Designing a nanobody against a beetle fatty acyl-CoA reductase

The target is a fatty acyl-CoA reductase from the beetle Zophobas morio, a member of an enzyme family that makes fatty alcohols. The sequence used here may cover just one domain.

Target: MSNNSQIVNFFKNQTIFLTGGTGLIGKLLVEKLLRTSFDVKKIYILVRAKHGKNCQQRFDHFFNNSCFEKINQENKSKVSFISGDCRKPDLGLKSEDVDILKTETTCIIHAAANVNFR

The binder is a 120-residue nanobody, numbered sequentially along its chain rather than by an antibody scheme.

Starting design: QVQLVESGGGLVQPGGSLRLSCAASGFTFSRKVMSWVRQAPGEGFEWVSSINTNGGTLDGDSAKGRFTTSRDDAKNTLYLQMSNLQPEDTGVYYCATTLFFIGEPIPDSWGQGTQVTVSS

Co-folded model of the target and the binder:
Amino acid sequence: MSNNSQIVNFFKNQTIFLTGGTGLIGKLLVEKLLRTSFDVKKIYILVRAKHGKNCQQRFDHFFNNSCFEKINQENKSKVSFISGDCRKPDLGLKSEDVDILKTETTCIIHAAANVNFR
Amino acid sequence: QVQLVESGGGLVQPGGSLRLSCAASGFTFSRKVMSWVRQAPGEGFEWVSSINTNGGTLDGDSAKGRFTTSRDDAKNTLYLQMSNLQPEDTGVYYCATTLFFIGEPIPDSWGQGTQVTVSS
């Protein structure tokens, strides 16, 4: 069992860039970060560019899972989506999104959809 | 381009100490959370510890009480001070810009590694 006060202090005011965030483990991590009083500043979630969805559709689709039922709208608003592909060397990012990774993000979390966690 | 170069590994006896270093370039080191990850021969990757931009640390079970993670932002260098080393600590130690990872690593998010061998 993790010590919540250590984790809360560690993530306070951090801007997170998350790959694999749409998978099961990624959504559970996002729920944990948003439900607790982590006071994270922002979470950018990498999503595949081929879906062709607008921002609201991506937001609604991502949060359409019962694991988020305890998360209020204020905390959900900390989440933004960046189009890309974690299988590509450059993540397939547009130049403005590369700037987000370089200048805004302080914490990079990779959570692939692989359930063989060790 | 991000470059991470680990050093300071070697052969030590059980109970010994080592200090690992990671020289970083190609990004603003002081603005990034940094991590140590290790891989024993034939095993998966194990998160060792992380240090945030204010120097606060989060340690994995294997590091707690024995390893100390620190950073020198003026030198763009991450450190891992290991003490009371045991054979179970044998492996390749990697410096990473990724706090936590599951599955395959992202290219260029970590260095080439430095070998630590603890053998009597």
């Amino acid at each position: 069992m993790s010590n919540n006060s250590q984790i809360v202090n560690f993530f306070k005011n951090q801007t997170i860039f998350l790959t694999g965030g749409t998978g099961l483990i990624g959504k559970l991590l996002v729920e944990k970060l948003l439900r607790t009083s982590f006071d994270v500043k922002k979470i950018y979630i990498l999503v595949r560019a081929k879906h062709g969805k607008n921002c609201q559709q991506r937001f609604d689709h991502f949060f359409n899972n019962s694991c988020f039922e305890k998360i209020n709208q204020e905390n959900k608003s900390k989440v933004s989506f960046i189009s890309g592909d974690c299988r590509k060397p450059d993540l397939g990012l547009k130049s403005e999104d590369v700037d987000i990774l370089k200048t805004e993000t302080t914490c990079i979390i990779h959570a692939a959809a692989n359930v063989n966690f060790r | 381009q991000v470059q991470l170069v680990e050093s300071g590994g070697g052969l030590v006896q059980p109970g010994g100490s080592l200090r690992l270093s990671c020289a970083a370039s190609g990004f603003t080191f002081s603005r990034k959370v940094m991590s140590w990850v290790r891989q024993a021969p034939g095993e998966g990757f194990e998160w060792v510890s992380s240090i945030n931009t204010n120097g606060g640390t989060l340690d994995g079970d294997s590091a707690k009480g024995r390893f100390t993670t620190s950073r020198d932002d003026a030198k763009n260098t991450l450190y891992l001070q290991m003490s009371n080393l045991q054979p179970e600590d044998t492996g390749v130690y990697y410096c990473a810009t990724t706090l936590f990872f599951i599955g395959e690593p992202i290219p260029d998010s970590w260095g080439q590694g430095t070998q630590v061998t603890v053998s009597s």

The site on the target combines a helical stretch carrying Q6, F10 and F11 with a strand running from C107 to H110. The nanobody's CDR2 loop sits against F10, CDR1 meets the residues leading into the strand, and CDR3 runs alongside the strand, backbone to backbone. All structures and binding effects here are computed, not measured, and may be mistaken.

Round 1 makes I106→P in the binder's CDR3. With it, the nanobody is predicted to outbind the starting design. Isoleucine rests against the target's H110, and proline keeps that contact while also reaching V115. Its ring restricts the backbone too, which may help hold the loop in shape. This variant becomes the current lead.

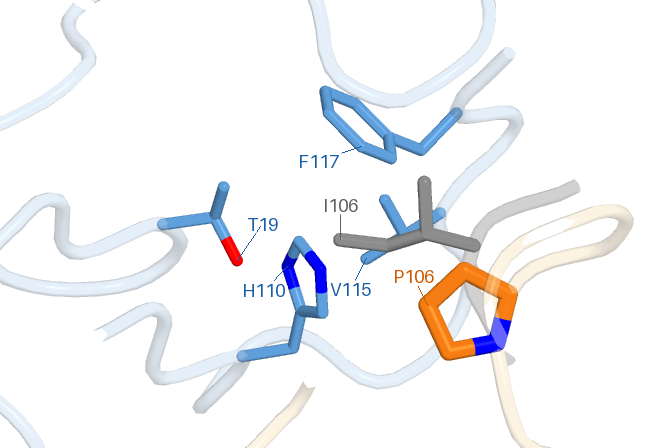
I106→P near target H110 and V115, with the old side chain gray, the new one orange and target residues blue. Each close-up shows one of several predicted models, with close polar atoms joined by dashes; the text goes by what most predictions agree on, which may be fewer bonds.

Round 2 combines V33→P in CDR1 with the reversal P106→I. The pair appears severely detrimental to predicted binding, and the variant has no reliable modelled placement. In the lead, V33 touches target F10, T106 and C107 and forms a backbone hydrogen bond with T106. Proline has no amide hydrogen to donate, so it may disrupt that pairing, though the loss also includes undoing round 1.

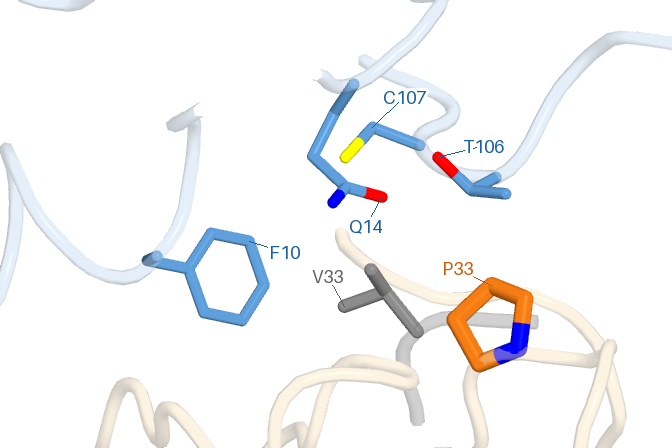
V33→P with target F10, T106 and C107.

Round 3 tries N52→L in CDR2 and D108→F in CDR3. All told, the variant is expected to bind far more weakly, and its position on the target is uncertain. The binder's N52 lies against target F10 and hydrogen-bonds to its backbone, a bond leucine's side chain cannot make. That is a plausible cause, but D108, despite having no stable target contact, could matter to the loop's shape.

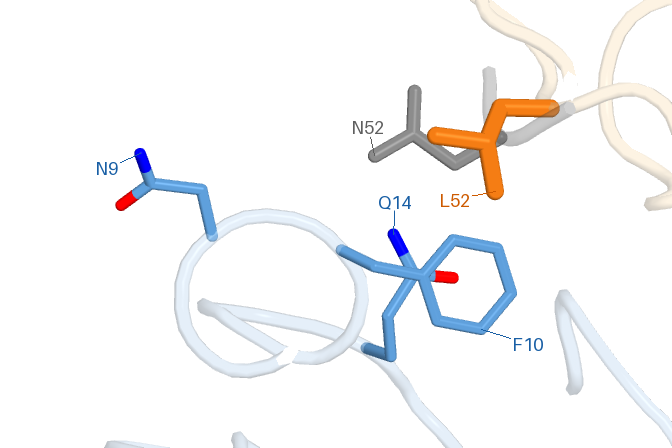
N52→L with target N9, F10 and Q14.

Round 4 makes F100→L in CDR3, and the prediction is affinity-neutral. The phenylalanine touches target I109 and forms a backbone hydrogen bond with H110. Leucine holds no consistent contact, and the binder's R31 also loses its bond to the backbone of target T103. The contacts do not explain why this costs so little. The lead keeps F100.

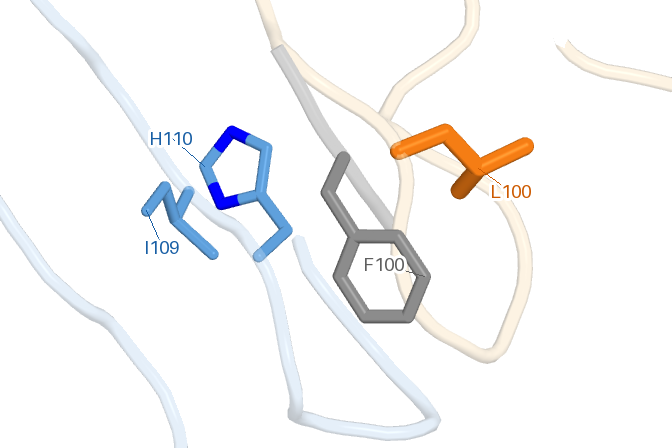
F100→L with target I109 and H110.

Round 5 pairs S50→T with T57→L, both in CDR2. With these two, the binder is predicted to fall far short of the current lead. Position 50 sits against target F10 either way, while 57 goes from grazing F10 to grazing both F10 and Q6. Farther off, the binder's P106 loses touch with V115. Such modest shifts do not account for the drop, and neither mutation can be singled out.

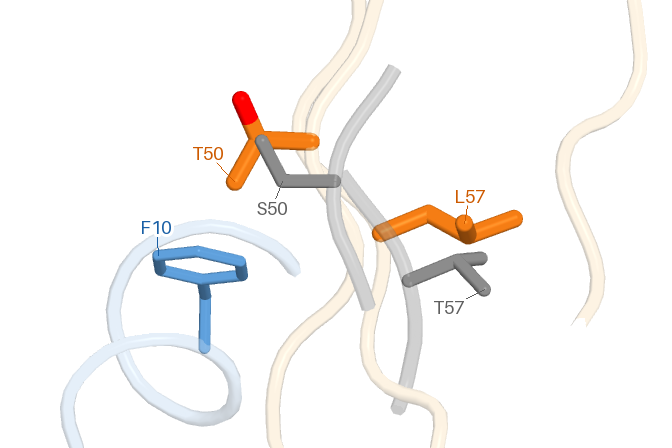
S50→T and T57→L with target F10.

Round 6 makes L99→S in CDR3, which appears inconsequential for predicted binding. Leucine nestles among target F10, F11, C107 and I109, whereas serine keeps only the backbone bond to I108. The binder's T98 also loses contact with H110. However, neighboring F100 picks up F10, F11 and C107, probably compensating by covering the vacated hydrophobic patch. The lead keeps L99.

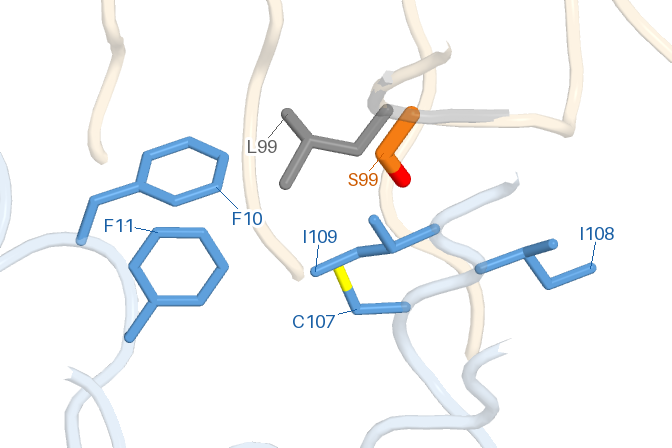
L99→S with target F10, F11 and C107 through I109.

Round 7 brings N52→Y and L58→G to CDR2. Overall, this variant is predicted to bind much more weakly, and it finds no dependable binding position. Tyrosine is a bulky replacement for the asparagine bonded to target F10's backbone, while glycine removes the leucine side chain covering Q6, I7 and F10. Either could be responsible, although both variants lacking N52 have now fared badly.

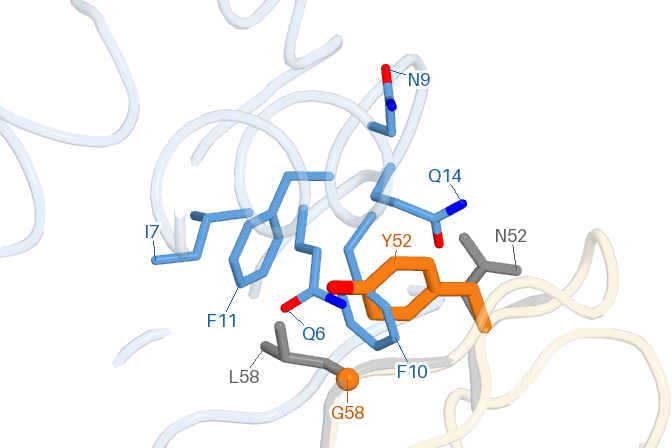
N52→Y and L58→G, laid onto the earlier design's pose, with target Q6, I7 and F10.

Round 8 tries G56→K in CDR2, and the computed verdict is no real change in affinity. Both glycine and lysine only brush target F10. The long, charged side chain presumably has room at the edge of the interface but finds no partner. It is not carried forward.

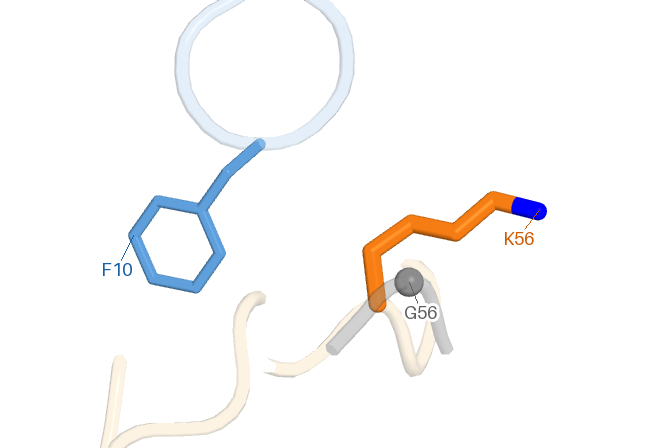
G56→K beside target F10.

Round 9 combines F101→Y and D108→T in CDR3. Carrying both, the binder is expected to underperform the current lead. Tyrosine makes fuller contact with target H110 than phenylalanine does, and position 108 has no lasting contact before or after. Meanwhile, the binder's I102 loses target I25 and P106 loses V115. One closer contact may come at the expense of the rest of the loop, though either mutation could be the cause.

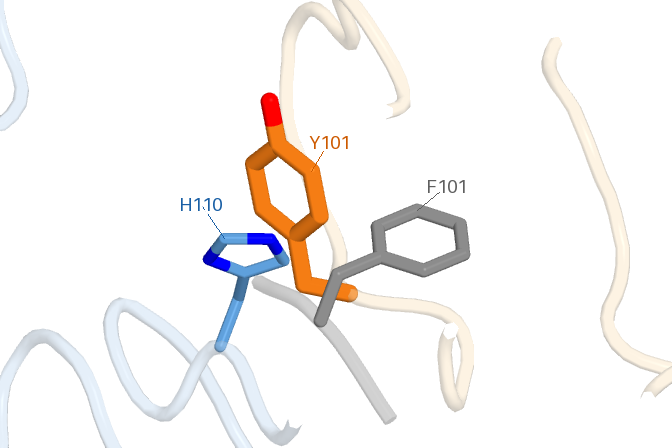
F101→Y beside target H110.

Round 10 makes V33→G together with L99→S. The combination appears beneficial to predicted binding. Both positions give up their side-chain contacts but keep their backbone bonds, G33 to target T106 and S99 to I108. F100 again takes over F10, F11 and C107. The binder's R31, T98 and P106 lose their links to target T103, H110 and V115, respectively.

Since L99→S alone is neutral, the gain points to G33, at least alongside S99. Removing valine may let the loops settle more comfortably against the target, though the contacts alone do not explain the improvement. Both mutations enter the current lead.

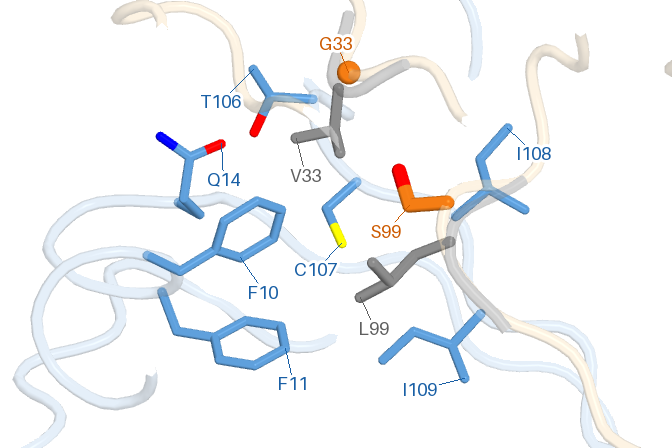
V33→G and L99→S with target F10, F11 and T106 through I109.

Round 11 revisits F100→L in this new setting. On balance, the variant is predicted to bind no differently. Leucine gives up target F10 and C107 but retains F11, I109 and the backbone bonds to I108 and H110. An aromatic ring seems optional here, with another nonpolar side chain serving about as well. F100 stays.

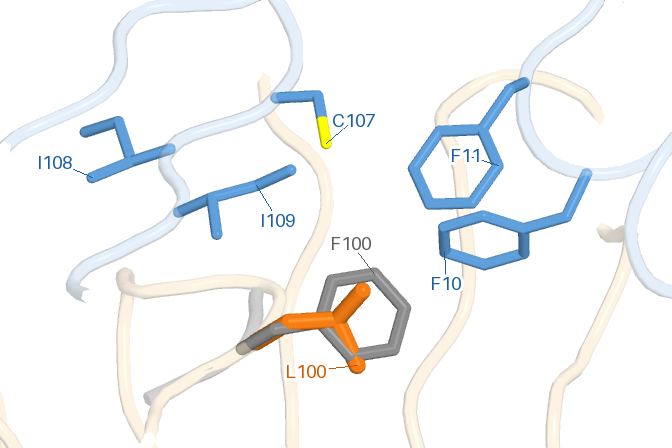
F100→L with target F10, F11 and C107 through I109.

Round 12 pairs S99→F with I102→N in CDR3, and the predicted effect is sharply affinity-reducing. F99 reaches target F10, C107 and I109, while F100 loses F10, F11 and C107, suggesting that the two rings compete for one patch. N102 touches F117 but loses isoleucine's contact with A111 and its backbone bond to H110. The binder's R31 regains its bond to T103. Crowding at 99 and a loosened pairing at 102 are both possible causes.

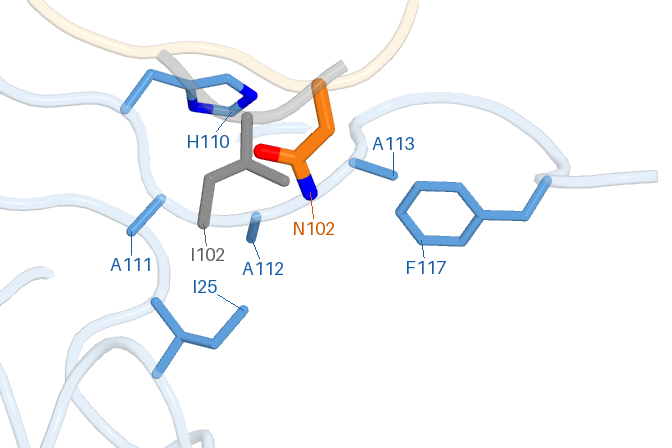
I102→N with target H110, A111 and F117.

Round 13 makes T98→M in CDR3. With methionine there, the binder is predicted to trail the current lead by a wide margin. Threonine lies against target I108. Methionine instead reaches F10 and C107 and takes over the backbone bond to I108, which S99 loses, while the binder's F101 gains contact with H110. This suggests that the longer side chain pulls CDR3 out of register with the target strand.

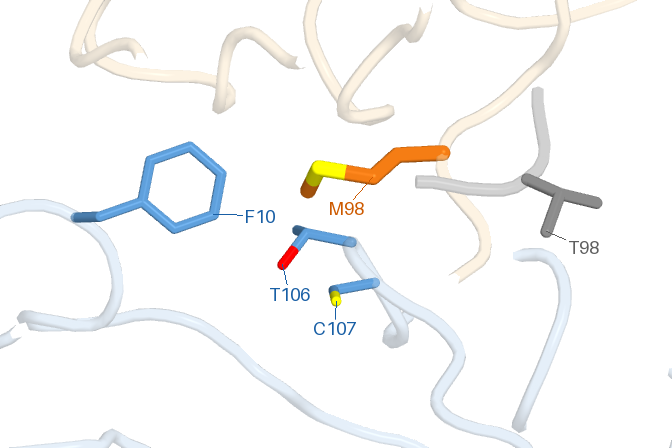
T98→M with target F10, T106 and C107, the old binder laid onto the new pose.

Round 14 tries G56→V, which seems to make little difference to predicted binding. Valine rests against target N9 and F10, where glycine only skims F10. Together with the lysine result, this suggests a tolerant position where added contact earns little. The lead keeps G56.

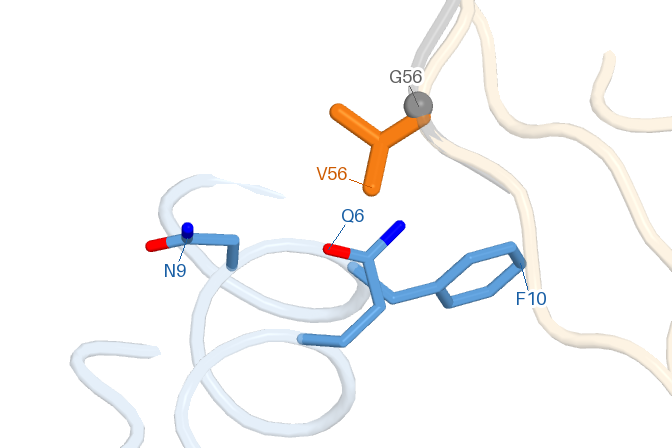
G56→V with target Q6, N9 and F10.

Round 15 makes F100→Y. All told, the variant is expected to bind far more weakly. Tyrosine preserves the backbone bonds and the contact with target I109 but loses F10, F11 and C107, even as the binder's S99 gains C107 and F101 gains H110. Leucine also sheds contacts here without a predicted penalty, so the likelier problem is the added hydroxyl, which may be too polar or too bulky for this greasy patch.

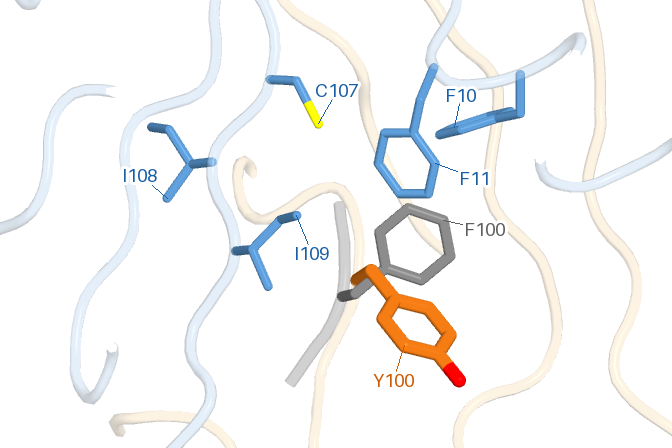
F100→Y with target F10, F11 and C107 through I109.

Round 16 makes P106→S, and the prediction marks it as affinity-reducing. Proline sits against target H110, which serine hardly reaches. The binder's S99 gains contact with C107 and a hydrogen bond to the backbone of I108, but F100 loses F10 and C107, and T57 loses its backbone bond to Q6. With proline outdoing both isoleucine and serine, its rigidity may be helping to position the wider interface.

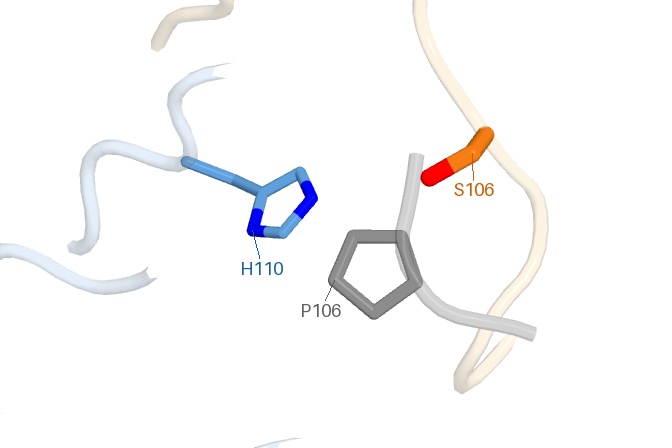
P106→S beside target H110, the old binder laid onto the new pose.

The best design overall is the lead from round 10, carrying V33→G, L99→S and I106→P. It is predicted to bind far better than the starting design, and its interface is modelled with confidence.

Final design: QVQLVESGGGLVQPGGSLRLSCAASGFTFSRKGMSWVRQAPGEGFEWVSSINTNGGTLDGDSAKGRFTTSRDDAKNTLYLQMSNLQPEDTGVYYCATTSFFIGEPPPDSWGQGTQVTVSS

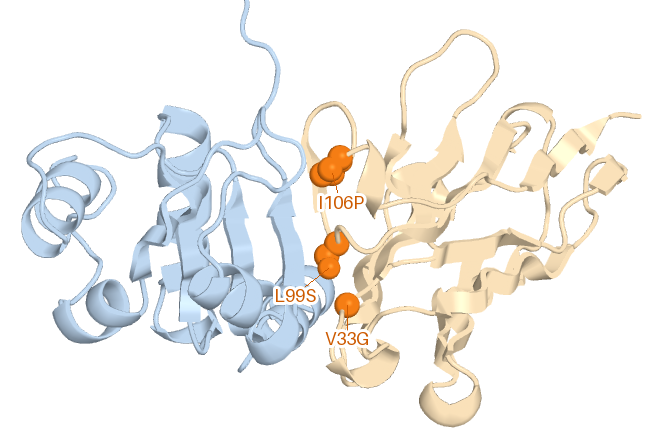
The final complex, with the target pale blue, the binder pale orange and side chains that differ from the start as orange spheres.

For this target, the predictions favor a binder that pairs closely with the exposed backbone. Binder G33 bonds to target T106, and S99, F100 and I102 line up with I108 and H110, while K32 hydrogen-bonds to the backbone of L101, K102 and T105. The preferred side chains are glycine at 33 combined with serine at 99, a compact threonine at 98, and proline at 106 against target H110.

The hydrophobic patch of target F10, F11, C107 and I109 is best served by a nonpolar residue at binder position 100, either phenylalanine or leucine. In CDR2, the predictions support keeping S50, N52, T57 and L58 along the Q6 to F10 stretch, though these were only changed as part of double mutations. Position 56 accepts glycine, lysine or valine.

The predictions argue most directly against methionine at 98, tyrosine at 100 and serine at 106. Proline at 33, a large ring at 99, asparagine at 102 and replacements for N52 or D108 also warrant caution, on evidence from paired mutations. Extra contact is worth little here if it disturbs how CDR3 lies along the target strand.